# Mutating a minibinder against 5-oxoprolinase subunit A

The target is 5-oxoprolinase subunit A from Corynebacterium glutamicum.

Target sequence: MTTIDLNSDLGESYGSWVMGNDVAVLDLVSSANIACGFHAGDATVLFKTVRAAHARHVRIGAHIGYNDIAGFGRRNLDVAHDDLVAETIYQIGAIQAAAKASGAVVEYVKPHGALYNTIAVDEAQAAAVIEGIKLVNPELSLMALAGSQIVEQARAAGLQVEQETFADRAYTADGQLVSRKLPGAVLHDPETAARQALAFATGQPITAITGESVLVDANSICVHGDNPQALALVEKIVTTLAAHEVQVSHAR

Starting binder: SKIVEFYEAAIKIERDIYLKIKSDIENGVFGNFSDDEKEELINMVASIYIKIVIELLKQLREKMRQ

Backbone model:
Amino acid sequence: MTTIDLNSDLGESYGSWVMGNDVAVLDLVSSANIACGFHAGDATVLFKTVRAAHARHVRIGAHIGYNDIAGFGRRNLDVAHDDLVAETIYQIGAIQAAAKASGAVVEYVKPHGALYNTIAVDEAQAAAVIEGIKLVNPELSLMALAGSQIVEQARAAGLQVEQETFADRAYTADGQLVSRKLPGAVLHDPETAARQALAFATGQPITAITGESVLVDANSICVHGDNPQALALVEKIVTTLAAHEVQVSHAR
Amino acid sequence: SKIVEFYEAAIKIERDIYLKIKSDIENGVFGNFSDDEKEELINMVASIYIKIVIELLKQLREKMRQ
């Protein structure tokens, strides 16, 4: 049985659930990256989202970010090592408490936005996040950008690493994401995104933006279902995986 | 697979309905709404469409497990 994890960012609304339709996407994914209050979310949203994910047997991950609610965690911050360690611990602790109160467990960490991108290339910031995770629970896995330097760094430090890929993004011949600033960086065609998702799920090469075949190791594929355009991509991904007998399921 | 093709067709019909209603709101078919009112109505219709598609995809996944 071929399986692939699908993940989505959830818990990023304020107050009301009506913004973003987060809960509905839980019926399609196997892992939920739940905002911990630094880049988005609040105590009530976090608690409700954790309960909703647990009720649907969706794996729960700490979606940690820089302390930047106003910028949605998308601004690069120069955070000192000890501060970033503490901020990592704080955010994991918040969601672990909500999970415990719901009879659930947090199983992984996936950073958000600027933090996610920075640790993919910045060894010093990555070291702080890795240390924070290990201080809380070295059994937590880290979900990080496939092929990035943090994958090897975190494994060398003793963490399990889940490599994340994106069905709706173009890749270079070297297996790196094409910058969002460049033409063609985002794949809008559901057929194209679904073929790429299938290649990730089955361990087959994808087609780089320049036309070459490139193999990218993938443990999880990120999807979004919070608007009709994003849902069209998820729809085609799910139906394509089903047609090729790939089951949506997380691996530990 | 015939099952997957059925669900793809059902979802396409729902998407076509959503797109038609959205376009009609934008073009004033139902009356002259302010931009804020149009956004609210489109968001409501989009929310319903999203729920329907997710339910159809959930049922597809359950059918494929049988």

All structures here are predicted, and every binding outcome is computed from them rather than measured.

## Step 1: Y to M at position 18, K to H at position 58

Would this variant be preferred over the starting binder, our initial reference?

Result: No, the reference is predicted to bind better. Its Y18 rests on target P228 and its K58 on target D27. The variant has no reliable placement, so neither mutation can be singled out.

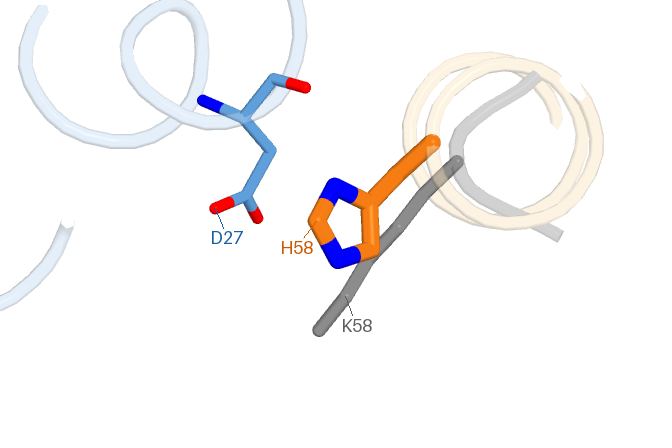
K to H at position 58 near target D27, with the old side chain gray, the new orange and the target blue. Throughout, dashed lines are the polar contacts of just the one model drawn; the text counts only contacts that most of the models share.

## Step 2: V to Y at position 4, I to W at position 54, L to W at position 57

True or false: this variant would outperform the reference.

Result: False, it is predicted to fall far short. Binder V4 touches target T239, A242 and A243, while binder I54 and L57 converge on target L28. Aromatic rings may be too bulky here, though no dependable pose confirms this.

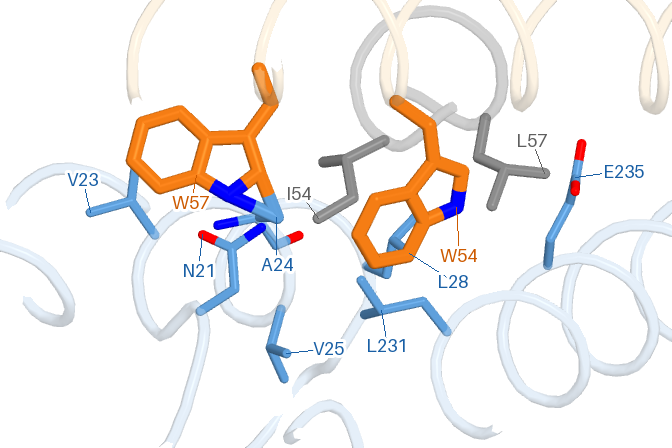
I to W at position 54 and L to W at position 57, near target A24, L28 and L231.

## Step 3: I to P at position 50, R to K at position 61

Gain, loss or no change?

Result: A predicted loss. Binder I50 sits against target N227, P228 and L231, and binder R61 hydrogen-bonds to the target backbone at D27 and L28. The new contacts are uncertain, but proline plausibly distorts the binder's second helix.

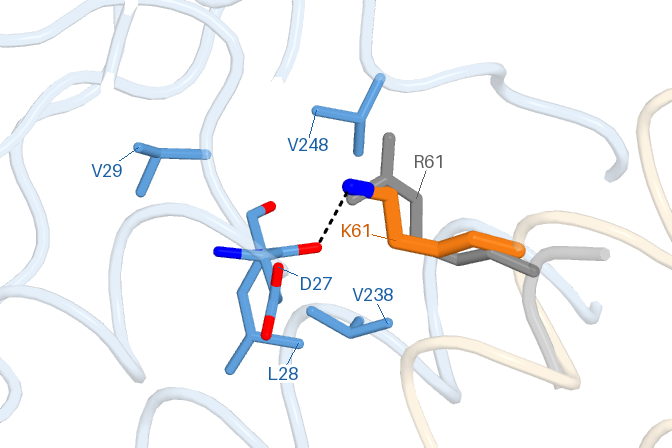
R to K at position 61, near target D27, L28 and V248.

## Step 4: E to H at position 8, R to M at position 15, L to V at position 60

Does this variant bind more tightly than the reference?

Result: No; predicted binding is much weaker. Binder E8 and R15 form salt bridges with target K236 and E235 respectively, and binder L60 meets target T239 and A242. Lost charges and shorter reach could both matter, but the variant's placement is unresolved.

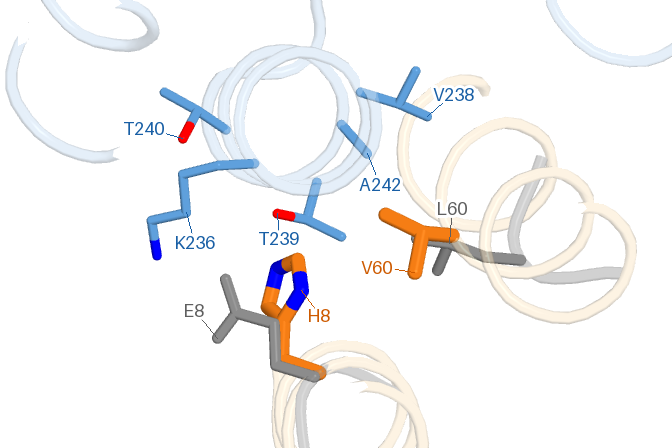
E to H at position 8 and L to V at position 60, overlaid on the reference pose near target K236, T239 and A242.

## Step 5: K to Y at position 58

Is binding enhanced by this mutation?

Result: No, predicted binding is essentially unaltered, and the reference stays. Tyrosine lies against target D27 as lysine does, while binder A46 and Y49 lose touch with target P228. A positive charge at position 58 seems dispensable.

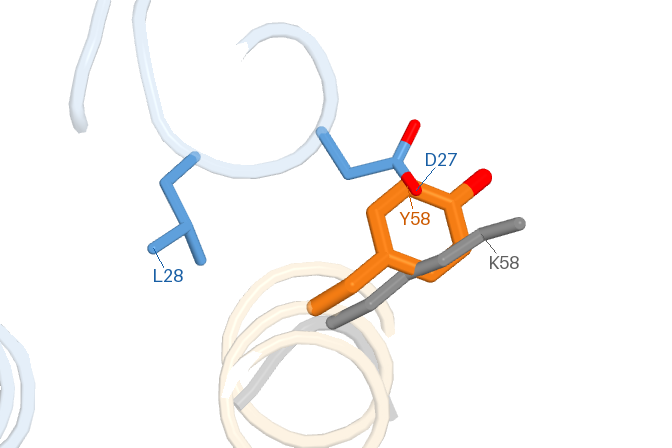
K to Y at position 58, near target D27 and L28.

## Step 6: E to D at position 8, L to N at position 57, K to R at position 58

Would you expect these mutations to destabilise the complex?

Result: Yes, strong destabilisation is predicted, with no trustworthy pose. Two mutations preserve charge, whereas polar asparagine replaces a leucine nestled against target L28, E235 and V238. That makes position 57 the likeliest cause, though it is not tested alone.

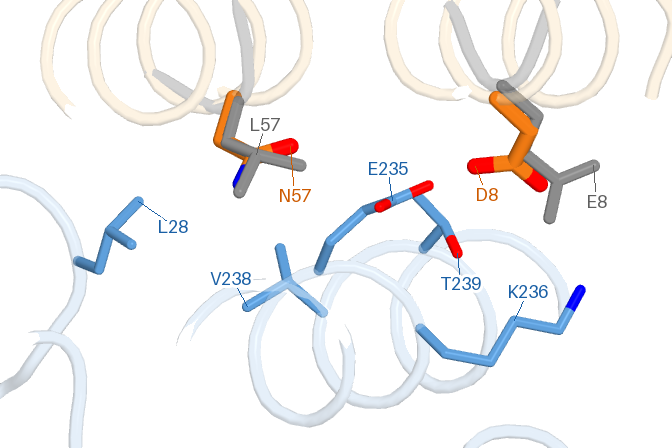
L to N at position 57 and E to D at position 8, overlaid on the reference pose near target L28, K236 and V238.

## Step 7: E to Y at position 8

Would this variant be preferred for engaging the target?

Result: No, the reference is predicted to bind better. Its E8 pairs with target K236 and hydrogen-bonds to target T239. Tyrosine's bulk or lack of charge may be responsible; the variant docks too uncertainly to tell.

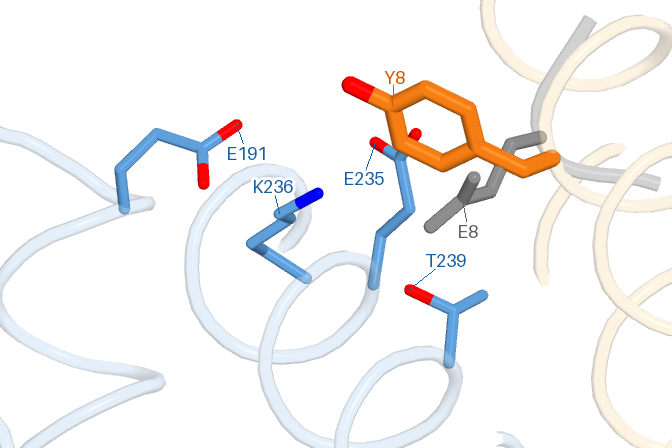
E to Y at position 8, near target K236 and T239.

## Step 8: E to H at position 8, I to T at position 54, L to E at position 57

True or false: this variant would outperform the reference.

Result: False, it is expected to underperform badly. Binder I54 covers target A24, L28 and L231, beside binder L57. No clear pose emerges, but threonine and glutamate probably suit this nonpolar patch poorly, and histidine gives up the charge at position 8.

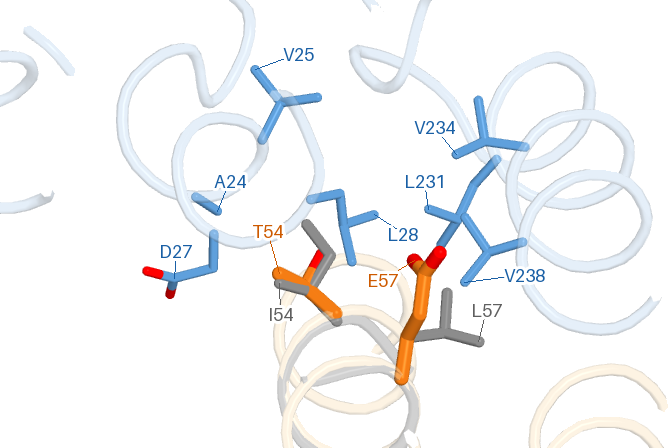
I to T at position 54 and L to E at position 57, overlaid on the reference pose near target A24, L28 and L231.

## Step 9: S to Q at position 47, R to M at position 61

Gain, loss or no change?

Result: A predicted gain, and this variant becomes the reference. Binder M61 gives up arginine's hydrogen bonds to the target backbone, keeps contact with target L28 and V248, and adds V238. Binder Q47 only grazes target W17 and N21, whereas serine hydrogen-bonds to N21. Better hydrophobic packing by methionine is a plausible reason, though the mutations are not separated.

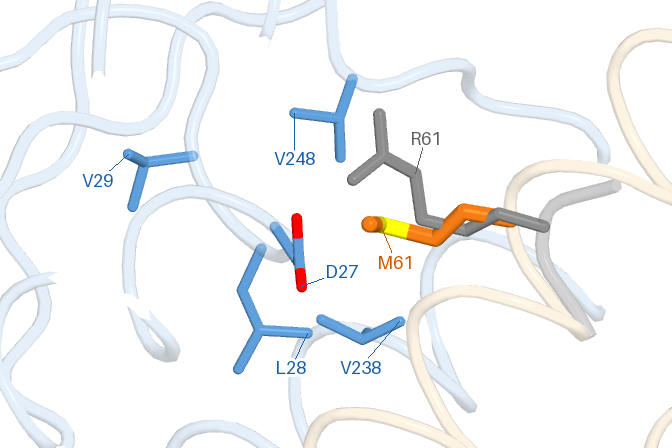
R to M at position 61, near target L28, V238 and V248.

## Step 10: A to K at position 10

Does this variant bind more tightly than the reference?

Result: Yes, modelled binding is tighter, and K10 joins the reference. Neither alanine nor lysine touches the target steadily. Binder Y49 gains contact with target L231, but any effect appears indirect, and the contacts do not show how it arises.

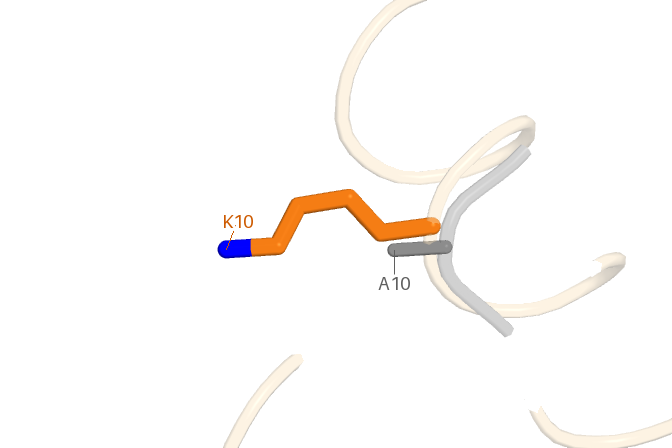
A to K at position 10, with no target residue near enough to draw.

## Step 11: E to P at position 8, A to P at position 46, K to P at position 58

Is binding enhanced by these mutations?

Result: No, predicted binding is greatly diminished. In the reference, E8 touches target T239, A46 touches target P228, and K58 forms a salt bridge with target D27. Prolines probably disrupt both binder helices, consistent with the lack of a settled pose.

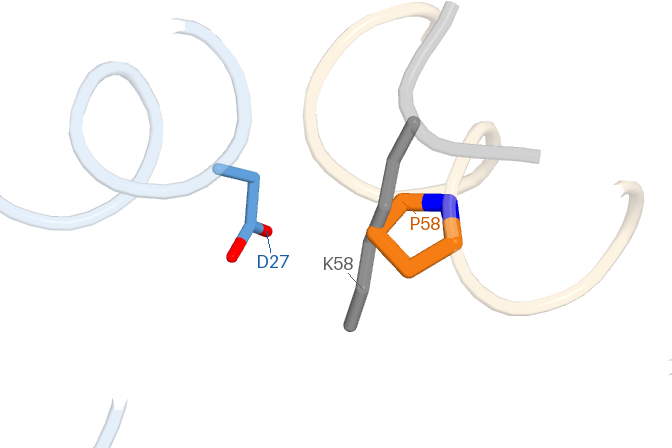
K to P at position 58, overlaid on the reference pose near target D27.

## Step 12: I to R at position 50, V to I at position 53, I to V at position 54

Would you expect these mutations to destabilise the complex?

Result: Yes, the complex is predicted to be less stable. Binder R50 gains hydrogen bonds to the target backbone at N21 and G225 but leaves target N227 and P228. Target L231 stays in contact with binder position 53 and loses position 54. Binder V4 and A46 also lose target T239 and P228 respectively. The new bonds apparently cannot repay the lost packing.

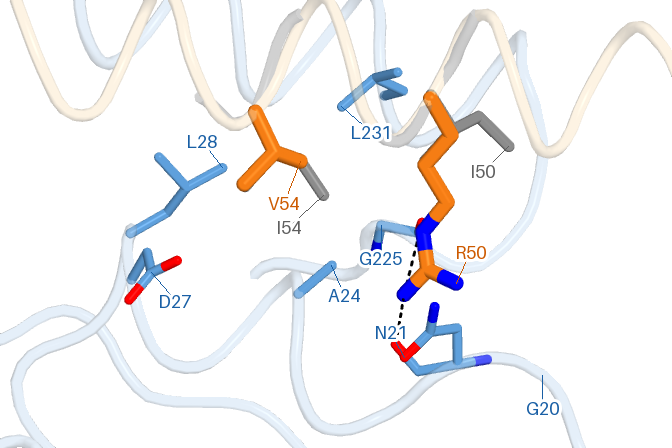
I to R at position 50 and I to V at position 54, near target N21, G225 and L231.

## Step 13: E to R at position 26

Would this variant be preferred over the reference?

Result: No; neither is predicted to bind better, so E26 stays. Neither side chain has lasting contact with the target, which may explain why the charge reversal is tolerated. Binder Y49 loses target L231 without evident cost.

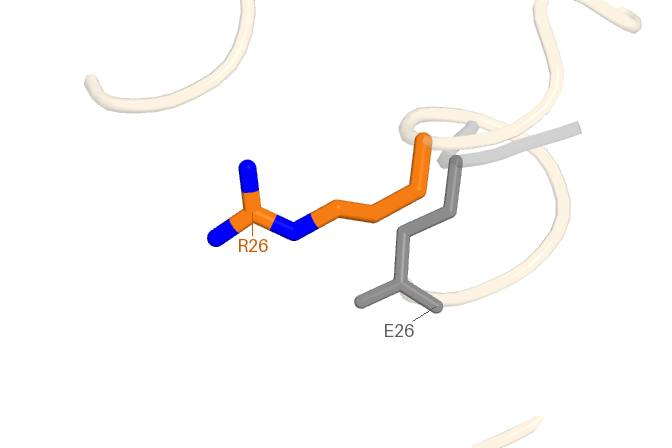
E to R at position 26, with no target residue near enough to draw.

## Step 14: E to Q at position 8, I to R at position 21, E to K at position 55

True or false: this variant would outperform the reference.

Result: True, it is predicted to bind better, and all three mutations are kept. Binder E55 lies near the similarly negative target D27, so K55 may relieve repulsion despite making no steady contact. Binder Q8 still touches target T239, while binder position 21 has no regular partner before or after. No mutation can take sole credit.

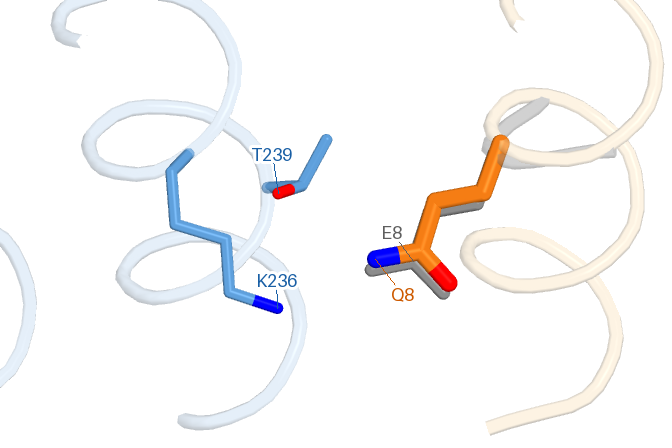
E to Q at position 8, near target K236 and T239.

## Step 15: V to I at position 4, L to H at position 57

Gain, loss or no change?

Result: A large predicted loss. Isoleucine modestly enlarges the side chain facing target T239, A242 and A243, while histidine puts a polar ring where leucine meets target L28 and V238. The latter seems more disruptive, but the new contacts cannot be established.

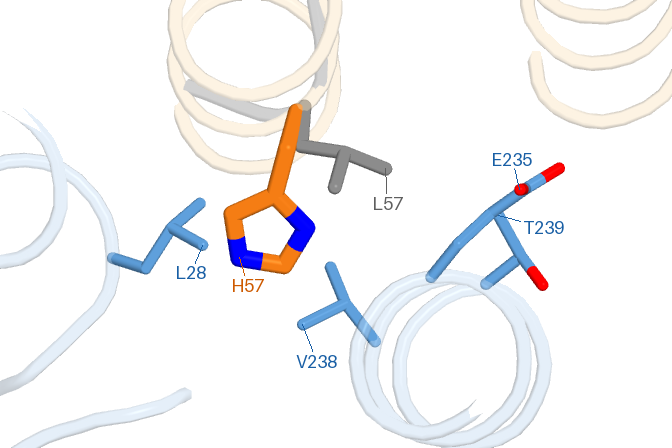
L to H at position 57, overlaid on the reference pose near target L28, E235 and V238.

## Step 16: I to N at position 11, I to L at position 50, M to W at position 64

Does this variant bind more tightly than the reference?

Result: No; computed binding is far weaker. The reference's I11 contacts target E235, its I50 target N227 and L231, and its M64 target A242. Changed polarity, branching or bulk could each spoil the fit, and no reliable pose distinguishes them.

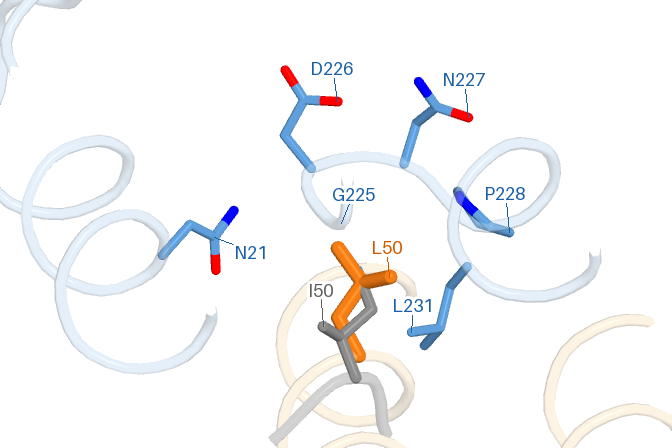
I to L at position 50, near target N227, P228 and L231.

## The final design

The best design carries the mutations from steps 9, 10 and 14. Its interface is modelled with confidence, and it is predicted to bind far better than the start.

Final binder: SKIVEFYQAKIKIERDIYLKRKSDIENGVFGNFSDDEKEELINMVAQIYIKIVIKLLKQLMEKMRQ

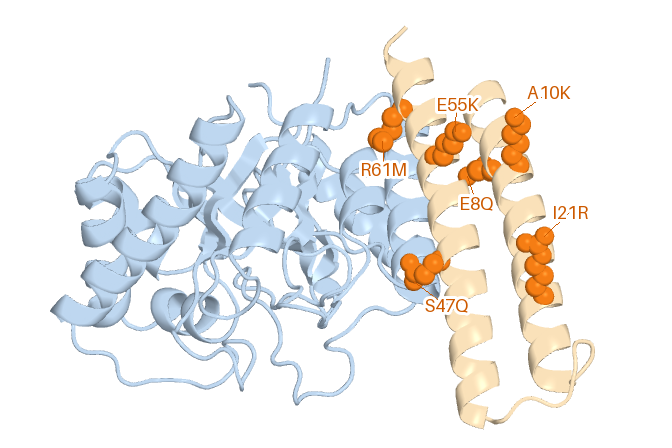
The final complex, with the target pale blue, the binder pale orange and the mutated side chains as orange spheres.

## What this target wants

The predictions favor a hydrophobic stripe along the binder's second helix. I50 and V53 meet target L231; I54, L57 and M61 gather around target L28; and L60 and M64 reach target A242. Aliphatic side chains and methionine suit this surface. Every variant replacing L57 fares far worse, although each carries other mutations too.

On the binder's first helix, the favored design keeps V4, I11 and Y18 for packing and R15 for a salt bridge with target E235. Position 8 accommodates glutamate or, alongside other mutations, glutamine, so charge there seems optional, but tyrosine is disfavored. On the second helix, binder Q47 ends up hydrogen-bonded to target N21, and binder K58 pairs with target D27.

The predictions argue against prolines in the helices, bulky rings or polar groups in the hydrophobic stripe, and probably a negative charge at binder position 55, beside target D27.